Minibinder replacements against a SAP domain-containing protein from Salpingoecidae

Target sequence: MSDAKREASDGSDICIPSKLTVDELRDELRCRKLPTTGLKPSLITRLEEALSLPGAPMHCLATAAPKPEEKRKKRASNKKEPTRDEFGSEEEYQLAWTKWRESRDNNNESVKRSRMMAKKKREEQERVHEEREAQNRKLETVVSSMRDEVKFLNKVLKTPELLDRQELVRLEELLAKGMPANAS

Starting binder: MDEKEEKELIRKLIKILIAVYLEFIKILEDHIEGQDDDDDESLEEKIKEAKKLFKEIKEKFKKLKKKE

Computed backbone of the complex, before any changes:
């Protein structure tokens, strides 16, 4: 019933690194001429340290920088099929279209390979797990059998003077049989 | 040899056999529990040692039966 209210934050331009996306974190670090490598926690820590320096700008620099139309162009051209109207000559259009097509095909193939490798890895892990569980069930059967033999041997010890003949025969059979073979 | 001494030796052999069985059970149960120290090579060496002790008990029991 209660929707999370989204207020337009217009009164505060203060940079809060923990609320930024990875792309925004990298943009802020780049504007401050800092390394943009690493995982999000490292990016957050690095930007927080930069903001704590005396005289450091407290506001987001990437939002105040000149519009990155050149950067948006690069991103848009990778995702959007070029149209003939965007180009002054047929040669420029054909080159752009070929580049777009090759990039799209490469991206699709890369995603397909990544998914296939992840599936193969998951299937291999499942197979190893199932083999381990099957082996453990065999070992549990061996353990149960050996516990029964221990119970019998303890009974023999507790009946000190008069073992009946059936118990002696069973003891001799146990010694002749040897250790259970199914442990491997 | 006295019958009492023979029965006491048999009881000692049975106690040793129980100890070997219990040690082997512990080895297998530790492996089933998935403890990292019990890899396949460690398990096989422990099984081999337990089998060696079992053979020694079997030989001692055979010697006891031959004296009869």
């Amino acid at each position: 019933m209660s929707d999370a209210k989204r207020e337009a934050s217009d009164g505060s331009d203060i940079c809060i690194p923990s609320k930024l996306t990875v792309d925004e974190l990298r943009d802020e670090l780049r504007c401050r001429k800092l390394p943009t490598t690493g995982l999000k926690p490292s990016l957050i820590t690095r930007l927080e340290e930069a903001l704590s320096l005396p005289g450091a700008p407290m506001h987001c620099l990437a939002t105040a920088a000149p519009k990155p139309e050149e950067k948006r162009k690069k991103r848009a051209s990778n995702k959007k099929e070029p149209t003939r109207d965007e180009f002054g000559s047929e040669e420029e259009y054909q080159l752009a279209w070929t580049k777009w097509r090759e990039s799209r095909d490469n991206n699709n193939e890369s995603v397909k390979r990544s998914r296939m490798m992840a599936k193969k890895k998951r299937e291999e892990q499942e197979r190893v797990h199932e083999e381990r569980e099957a082996q453990n069930r065999k070992l549990e059967t061996v353990v149960s059998s050996m516990r029964d033999e221990v119970k019998f041997l303890n009974k023999v010890l507790k009946t000190p003077e008069l073992l009946d003949r059936q118990e002696l025969v069973r003891l001799e059979e146990l010694l002749a049989k040897g250790m259970p073979a199914n442990a491997s | 040899m006295d019958e009492k001494e023979e029965k006491e030796l048999i009881r000692k052999l049975i106690k040793i056999l129980i100890a070997v069985y219990l040690e082997f059970i512990k080895i297998l149960e530790d492996h089933i529990e998935g403890q990292d120290d019990d890899d396949d090579e460690s398990l096989e060496e422990k099984i081999k040692e337990a089998k060696k002790l079992f053979k020694e008990i079997k030989e001692k029991f055979k010697k006891l039966k031959k004296k009869e």

All structures here were modeled, and the effects on binding are estimates that have not been tested experimentally.

The mutant L28I + K58R was predicted to be harmless, performing about like the starting design. On the binder's first helix, Ile28 kept contact with the target's Val143 and traded Val142 for Leu139, one greasy neighbor for another. On the second helix, Arg58 hydrogen-bonded to the backbone of target Ala176, which Lys58 had only grazed. The new bond brought no net gain, and the starting design remained the incumbent.

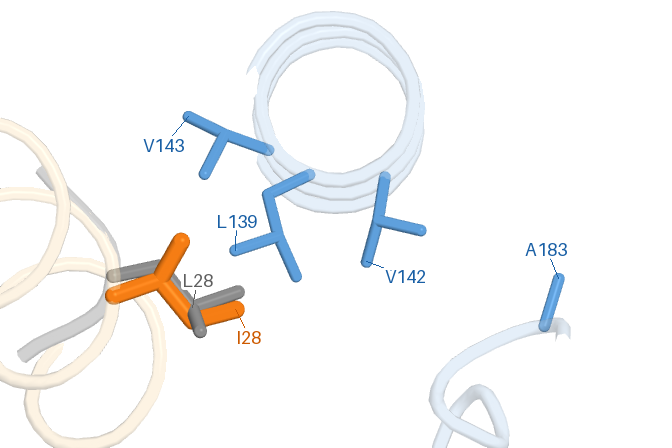
L28I near target Leu139, Val142 and Val143, with the old side chain in gray, the new one in orange and target residues in blue. Dashes in these pictures mark polar contacts in a single prediction; the discussion ignores those that don't recur across predictions.

L17I + F54M left predicted binding essentially unchanged and was not kept. Ile17, in the first helix, rested against the target's Leu153 just as leucine had. Met54, in the second, held on to target Gly178 and Met179 but gave up Leu175. Both replacements preserved hydrophobic character, which may explain why they were tolerated.

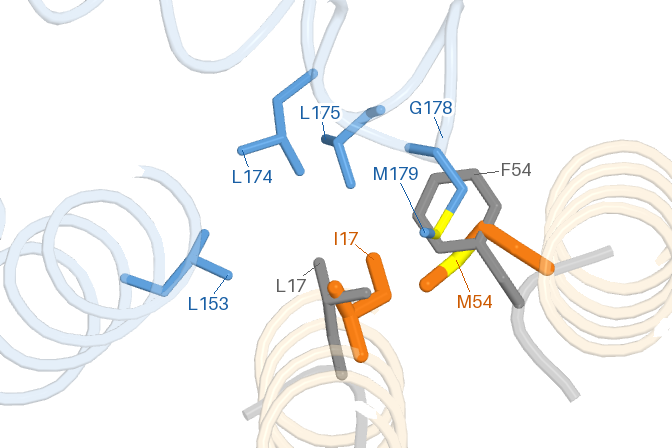
F54M and L17I with target Leu153, Leu175, Gly178 and Met179.

For K51R + F54Y, the model again saw no real difference, and the incumbent stayed. Lys51, in the second helix, had scarcely reached the target's Met179, whereas Arg51 lay against Met179 and Ala181 and hydrogen-bonded to the backbone of Pro180 and Ala181. Tyr54 retained the phenylalanine's packing and added bonds to the target backbone at Leu174 and Leu175. Such bonds may do little more than replace those that polar groups already make with water.

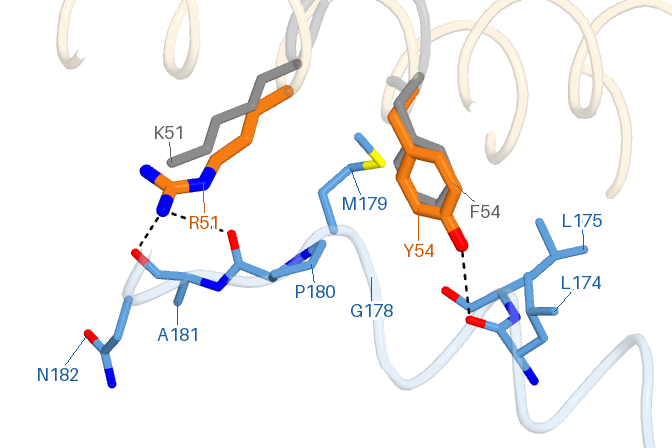
F54Y and K51R beside target Leu174, Leu175 and Gly178 through Asn182.

K7Y + Y21K + I47M was predicted to improve binding and became the incumbent. Midway along the first helix, Tyr21 had touched the target's Met146, Glu149 and Val150 and hydrogen-bonded to Glu149. Lys21 formed a salt bridge with that glutamate and laid its hydrocarbon stem along Val150 and Leu153. Tyr7 lost the lysine's salt bridge to target Glu161 and only brushed Pro160, while Met47, in the second helix, had no lasting contact. Lys21 was the most plausible source of the gain, though it was never tested alone.

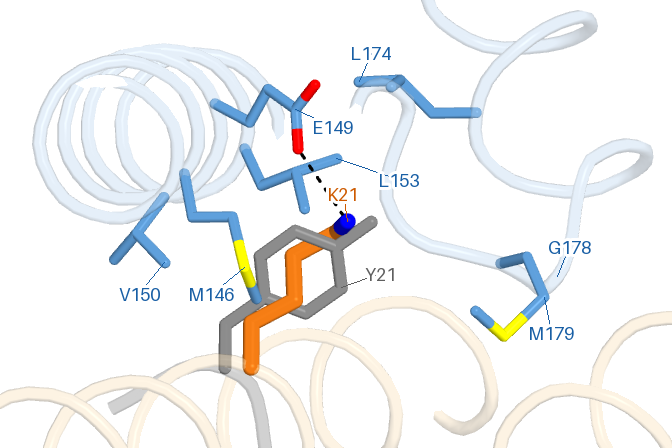
Y21K among target Met146, Glu149, Val150 and Leu153.

I18W + K21W + I57D was far less likely to bind than the incumbent, by the model. No reliable placement emerged, so only the old contacts offered clues. The binder's Ile18 had sat against target Leu153 and Asn154, one helical turn from Lys21. Two tryptophans there may have crowded the interface while removing the salt bridge. Asp57 also put a charge where an isoleucine of the second helix had skimmed target Leu175.

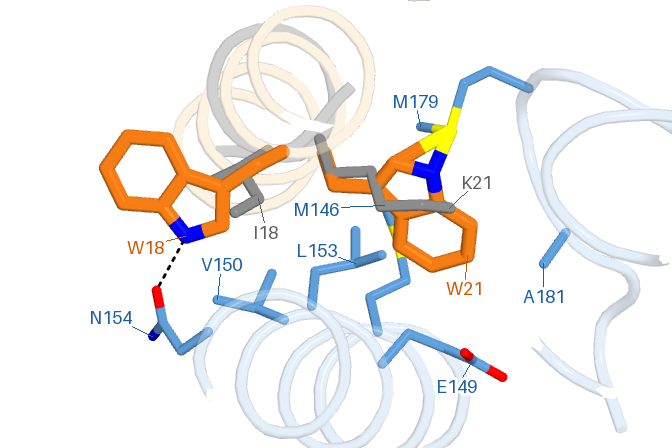
K21W and I18W with target Glu149, Val150, Leu153 and Asn154.

I25F + E29T was predicted to be very harmful, and the model could not settle on a bound arrangement. In the incumbent's first helix, Ile25 had fitted against the target's Met146 and Arg147, while Glu29 touched Val143 and paired with Arg147. Phenylalanine may have been too bulky, and threonine could not supply the negative charge, but the two effects could not be separated.

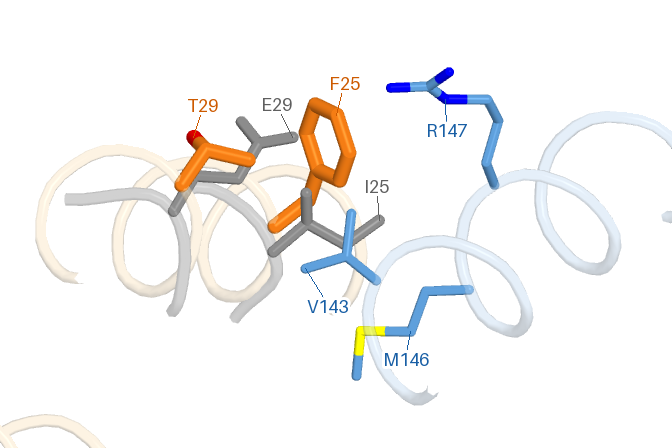
I25F and E29T facing target Val143, Met146 and Arg147.

With I14F + I18L, predicted binding diminished. Ile14, in the first helix, had nestled among the target's Leu153, Leu157 and Leu171, and Phe14 kept only Leu171. Leu18 added target Val150 and Leu157 to its neighbors, but the binder's Lys21 lost Val150 and Leu153. A rigid ring probably suited the leucine cluster poorly, although the change at position 18 could also have disturbed the fit.

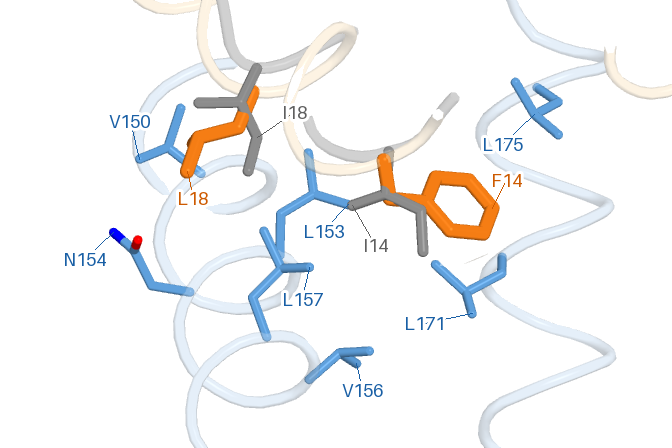
I14F and I18L among target Val150, Leu153, Asn154, Leu157 and Leu171.

The model rated I18V + K21P + E29R as much less likely to bind and found no dependable complex. Valine shortened the side chain that had met target Leu153 and Asn154. Proline removed the salt bridge to target Glu149 and, lacking a backbone NH, probably disrupted the first helix. Arg29 placed a positive charge where glutamate had paired with the target's Arg147. Any of these could have contributed.

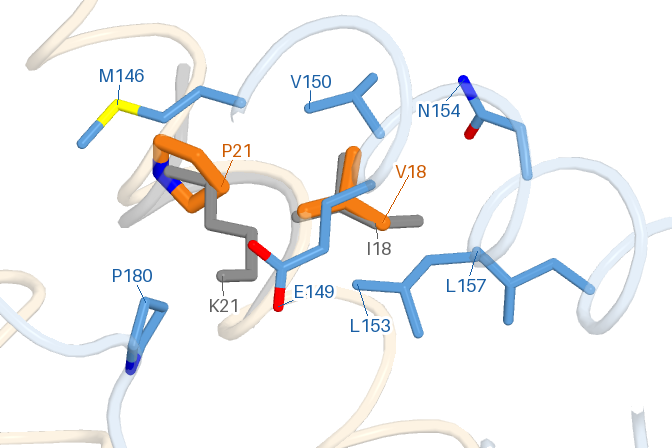
K21P and I18V near target Glu149, Val150, Leu153 and Asn154.

K21W + F54I + F61W was predicted to impair binding. Trp21 spread across the target's Met146, Glu149, Leu174, Met179 and Pro180, but lost the salt bridge and the lysine's contacts with Val150 and Leu153. Ile54 no longer reached target Met146, as Phe54 did in the incumbent. Trp61, in the second helix, met the same target residues as Phe61, namely Glu172, Leu175 and Ala176. The broader reach at position 21 apparently did not make up for the losses.

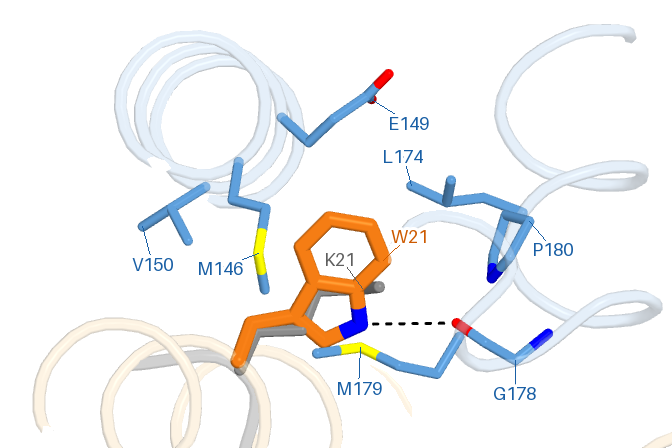
K21W with target Met146, Glu149, Leu174, Met179 and Pro180, the old binder superimposed on the new pose.

K21E + L28Y + D36Y was also expected to diminish binding. Glu21 still touched the target's Val150, but now set a negative charge close to Glu149, turning an attraction into a likely repulsion. Tyr28 extended the leucine's contacts to target Leu139 and Met146, and Tyr36, in the loop between the binder's helices, only just reached target Arg132. The charge reversal was the clearest suspect, though it was not isolated.

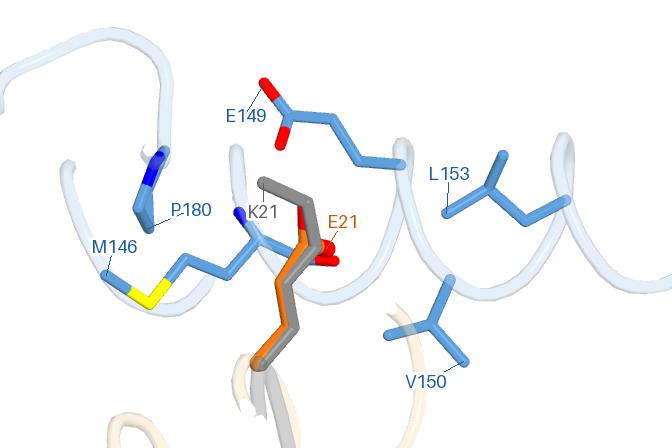
K21E beside target Glu149, Val150 and Leu153.

R11K + L28I came out as harmless in the prediction, level with the incumbent, and was not adopted. Arg11, in the first helix, had leaned on the target's Leu157 and hydrogen-bonded to its backbone, while the shorter Lys11 made only glancing contact. Ile28 again exchanged target Val142 for Leu139. Either the arginine's bond was dispensable, or new contacts from the binder's Gln35 to target Arg132 and Asn136 offset its loss.

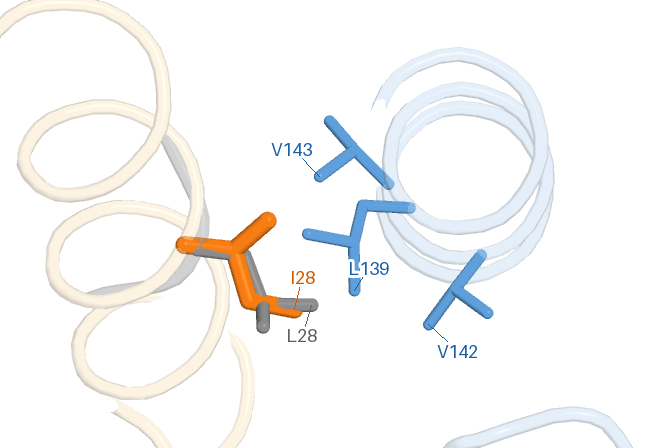
L28I against target Leu139, Val142 and Val143.

L28G + K51F was less likely to bind, according to the model. Without a side chain, Gly28 hardly touched the target's Leu139 and Val143, leaving the patch around Val142 and Val143 poorly covered. Glycine also tends to loosen helices, and nearby the binder's Glu29 lost target Val143 and its Ile32 lost Asn136. Phe51 did not maintain the lysine's contact with target Met179, so both replacements removed packing.

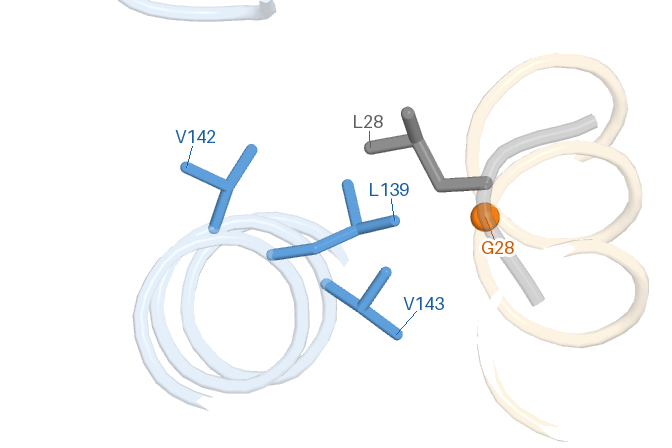
L28G opposite target Leu139, Val142 and Val143.

A large drop in predicted binding followed I14T + I32K + F54Y. The smaller, more polar Thr14 kept the target's Leu153 and Leu157 but lost Leu171. At the end of the first helix, Lys32 gained a salt bridge to target Glu140 while surrendering the isoleucine's contacts with Asn136 and Leu139. Tyr54 stayed on target Gly178 and Met179 but lost Met146. Since tyrosine had been tolerated there earlier, the loss of hydrophobic packing at positions 14 and 32 seemed the likelier cause.

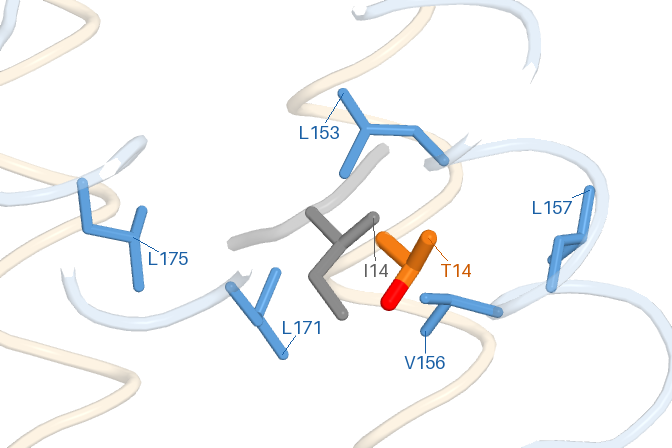
I14T with target Leu153, Leu157 and Leu171.

Q35G + K58S was predicted to boost binding and took over as the incumbent. In the binder's loop, Gln35 had made no persistent contact, whereas the backbone of Gly35 hydrogen-bonded to the target's Arg132, perhaps helped by glycine's flexibility. Ser58 kept the lysine's contact with target Ala176 and added a bond to its backbone. The binder's Ile14 and Leu17 also gained target Leu175, and its Lys62 gained Ala176. Arg58 had bonded to the same backbone without benefit, so serine's small size may have mattered by letting the helices sit closer. Neither replacement was tested alone.

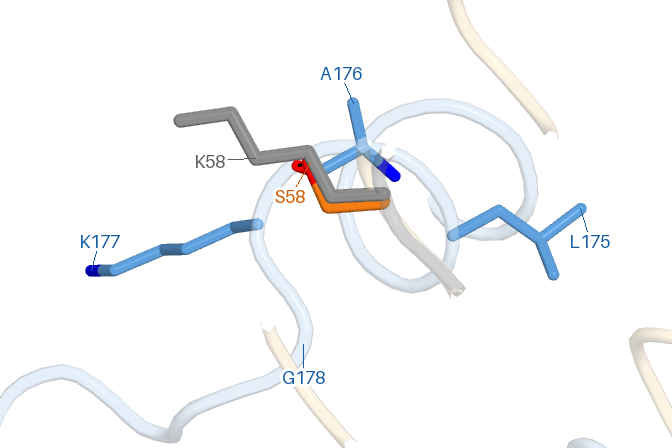
K58S next to target Leu175, Ala176 and Lys177.

I14K + K65R was predicted to impair binding severely, and yielded no trustworthy structure of the complex. Ile14 had been surrounded by the target's Leu153, Leu157, Leu171 and Leu175, a costly place to bury a charge. Near the end of the second helix, arginine could in principle have preserved Lys65's salt bridge with target Glu172, which made Lys14 the more probable cause.

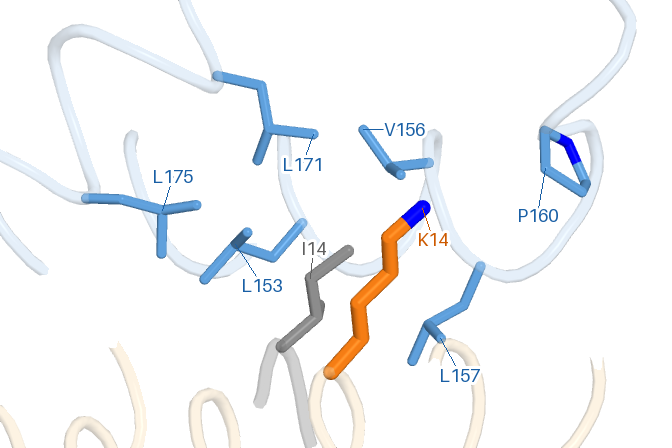
I14K among target Leu153, Leu157, Leu171 and Leu175.

K51R + F54H was predicted to be harmful. Arg51 stayed on the target's Met179 and added a hydrogen bond to the Pro180 backbone. His54 bonded to the backbone of target Lys177 and kept Gly178 and Met179, but lost Met146. Arg51 had been tolerated in an earlier background, so the smaller, more polar ring at position 54 was the likelier liability.

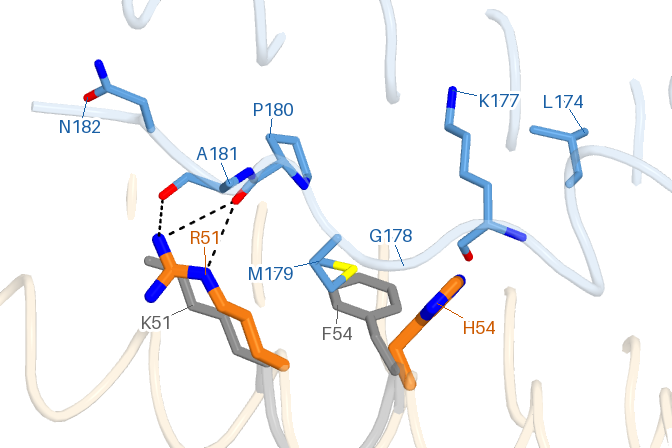
F54H and K51R with target Lys177, Gly178, Met179 and Pro180.

The best design overall carried K7Y + Y21K + Q35G + I47M + K58S. By the model, it was far more likely to bind than the starting design, and its interface was predicted with confidence.

Final binder: MDEKEEYELIRKLIKILIAVKLEFIKILEDHIEGGDDDDDESLEEKMKEAKKLFKEISEKFKKLKKKE

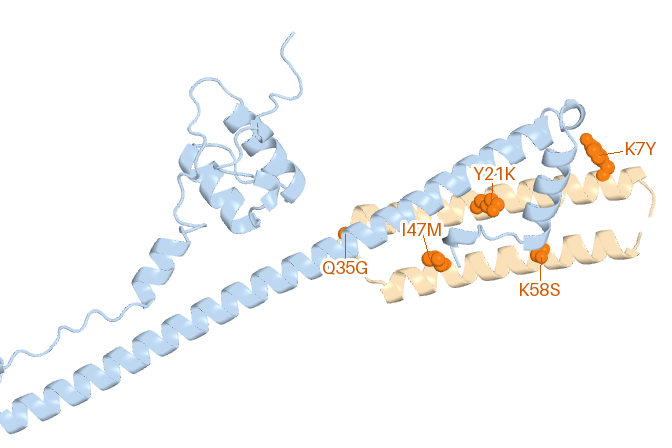
The whole final complex, with the target in pale blue, the binder in pale orange and side chains that differ from the start as orange spheres.

Taken together, the predictions favored a stripe of aliphatic side chains along the binder's first helix. Ile14, Leu17 and Ile18 covered the target's leucine cluster around Leu153, while Ile25, Leu28 and Ile32 followed the target helix from Arg147 back to Asn136. Isoleucine was tolerated at positions 17 and 28, but every mutant that altered 14, 18, 25 or 32 fared worse, always with other replacements present. On the second helix, the model favored a large, mostly nonpolar side chain at 54 against target Gly178 and Met179, and the best design retained Phe61 against target Leu175.

The favored charges complemented the target's own, with binder Lys21 facing Glu149, Glu29 facing Arg147 and Lys65 facing Glu172. A small serine at 58, beside target Ala176, and a loop glycine at 35, beside target Arg132, were favored as a pair. The predictions argued against charged or polar residues in the leucine cluster, bulky rings in place of the first helix's aliphatic residues, proline or glycine within that helix, and like charges across the interface. Extra hydrogen bonds did not reliably improve predicted binding, especially when hydrophobic packing was lost along with them.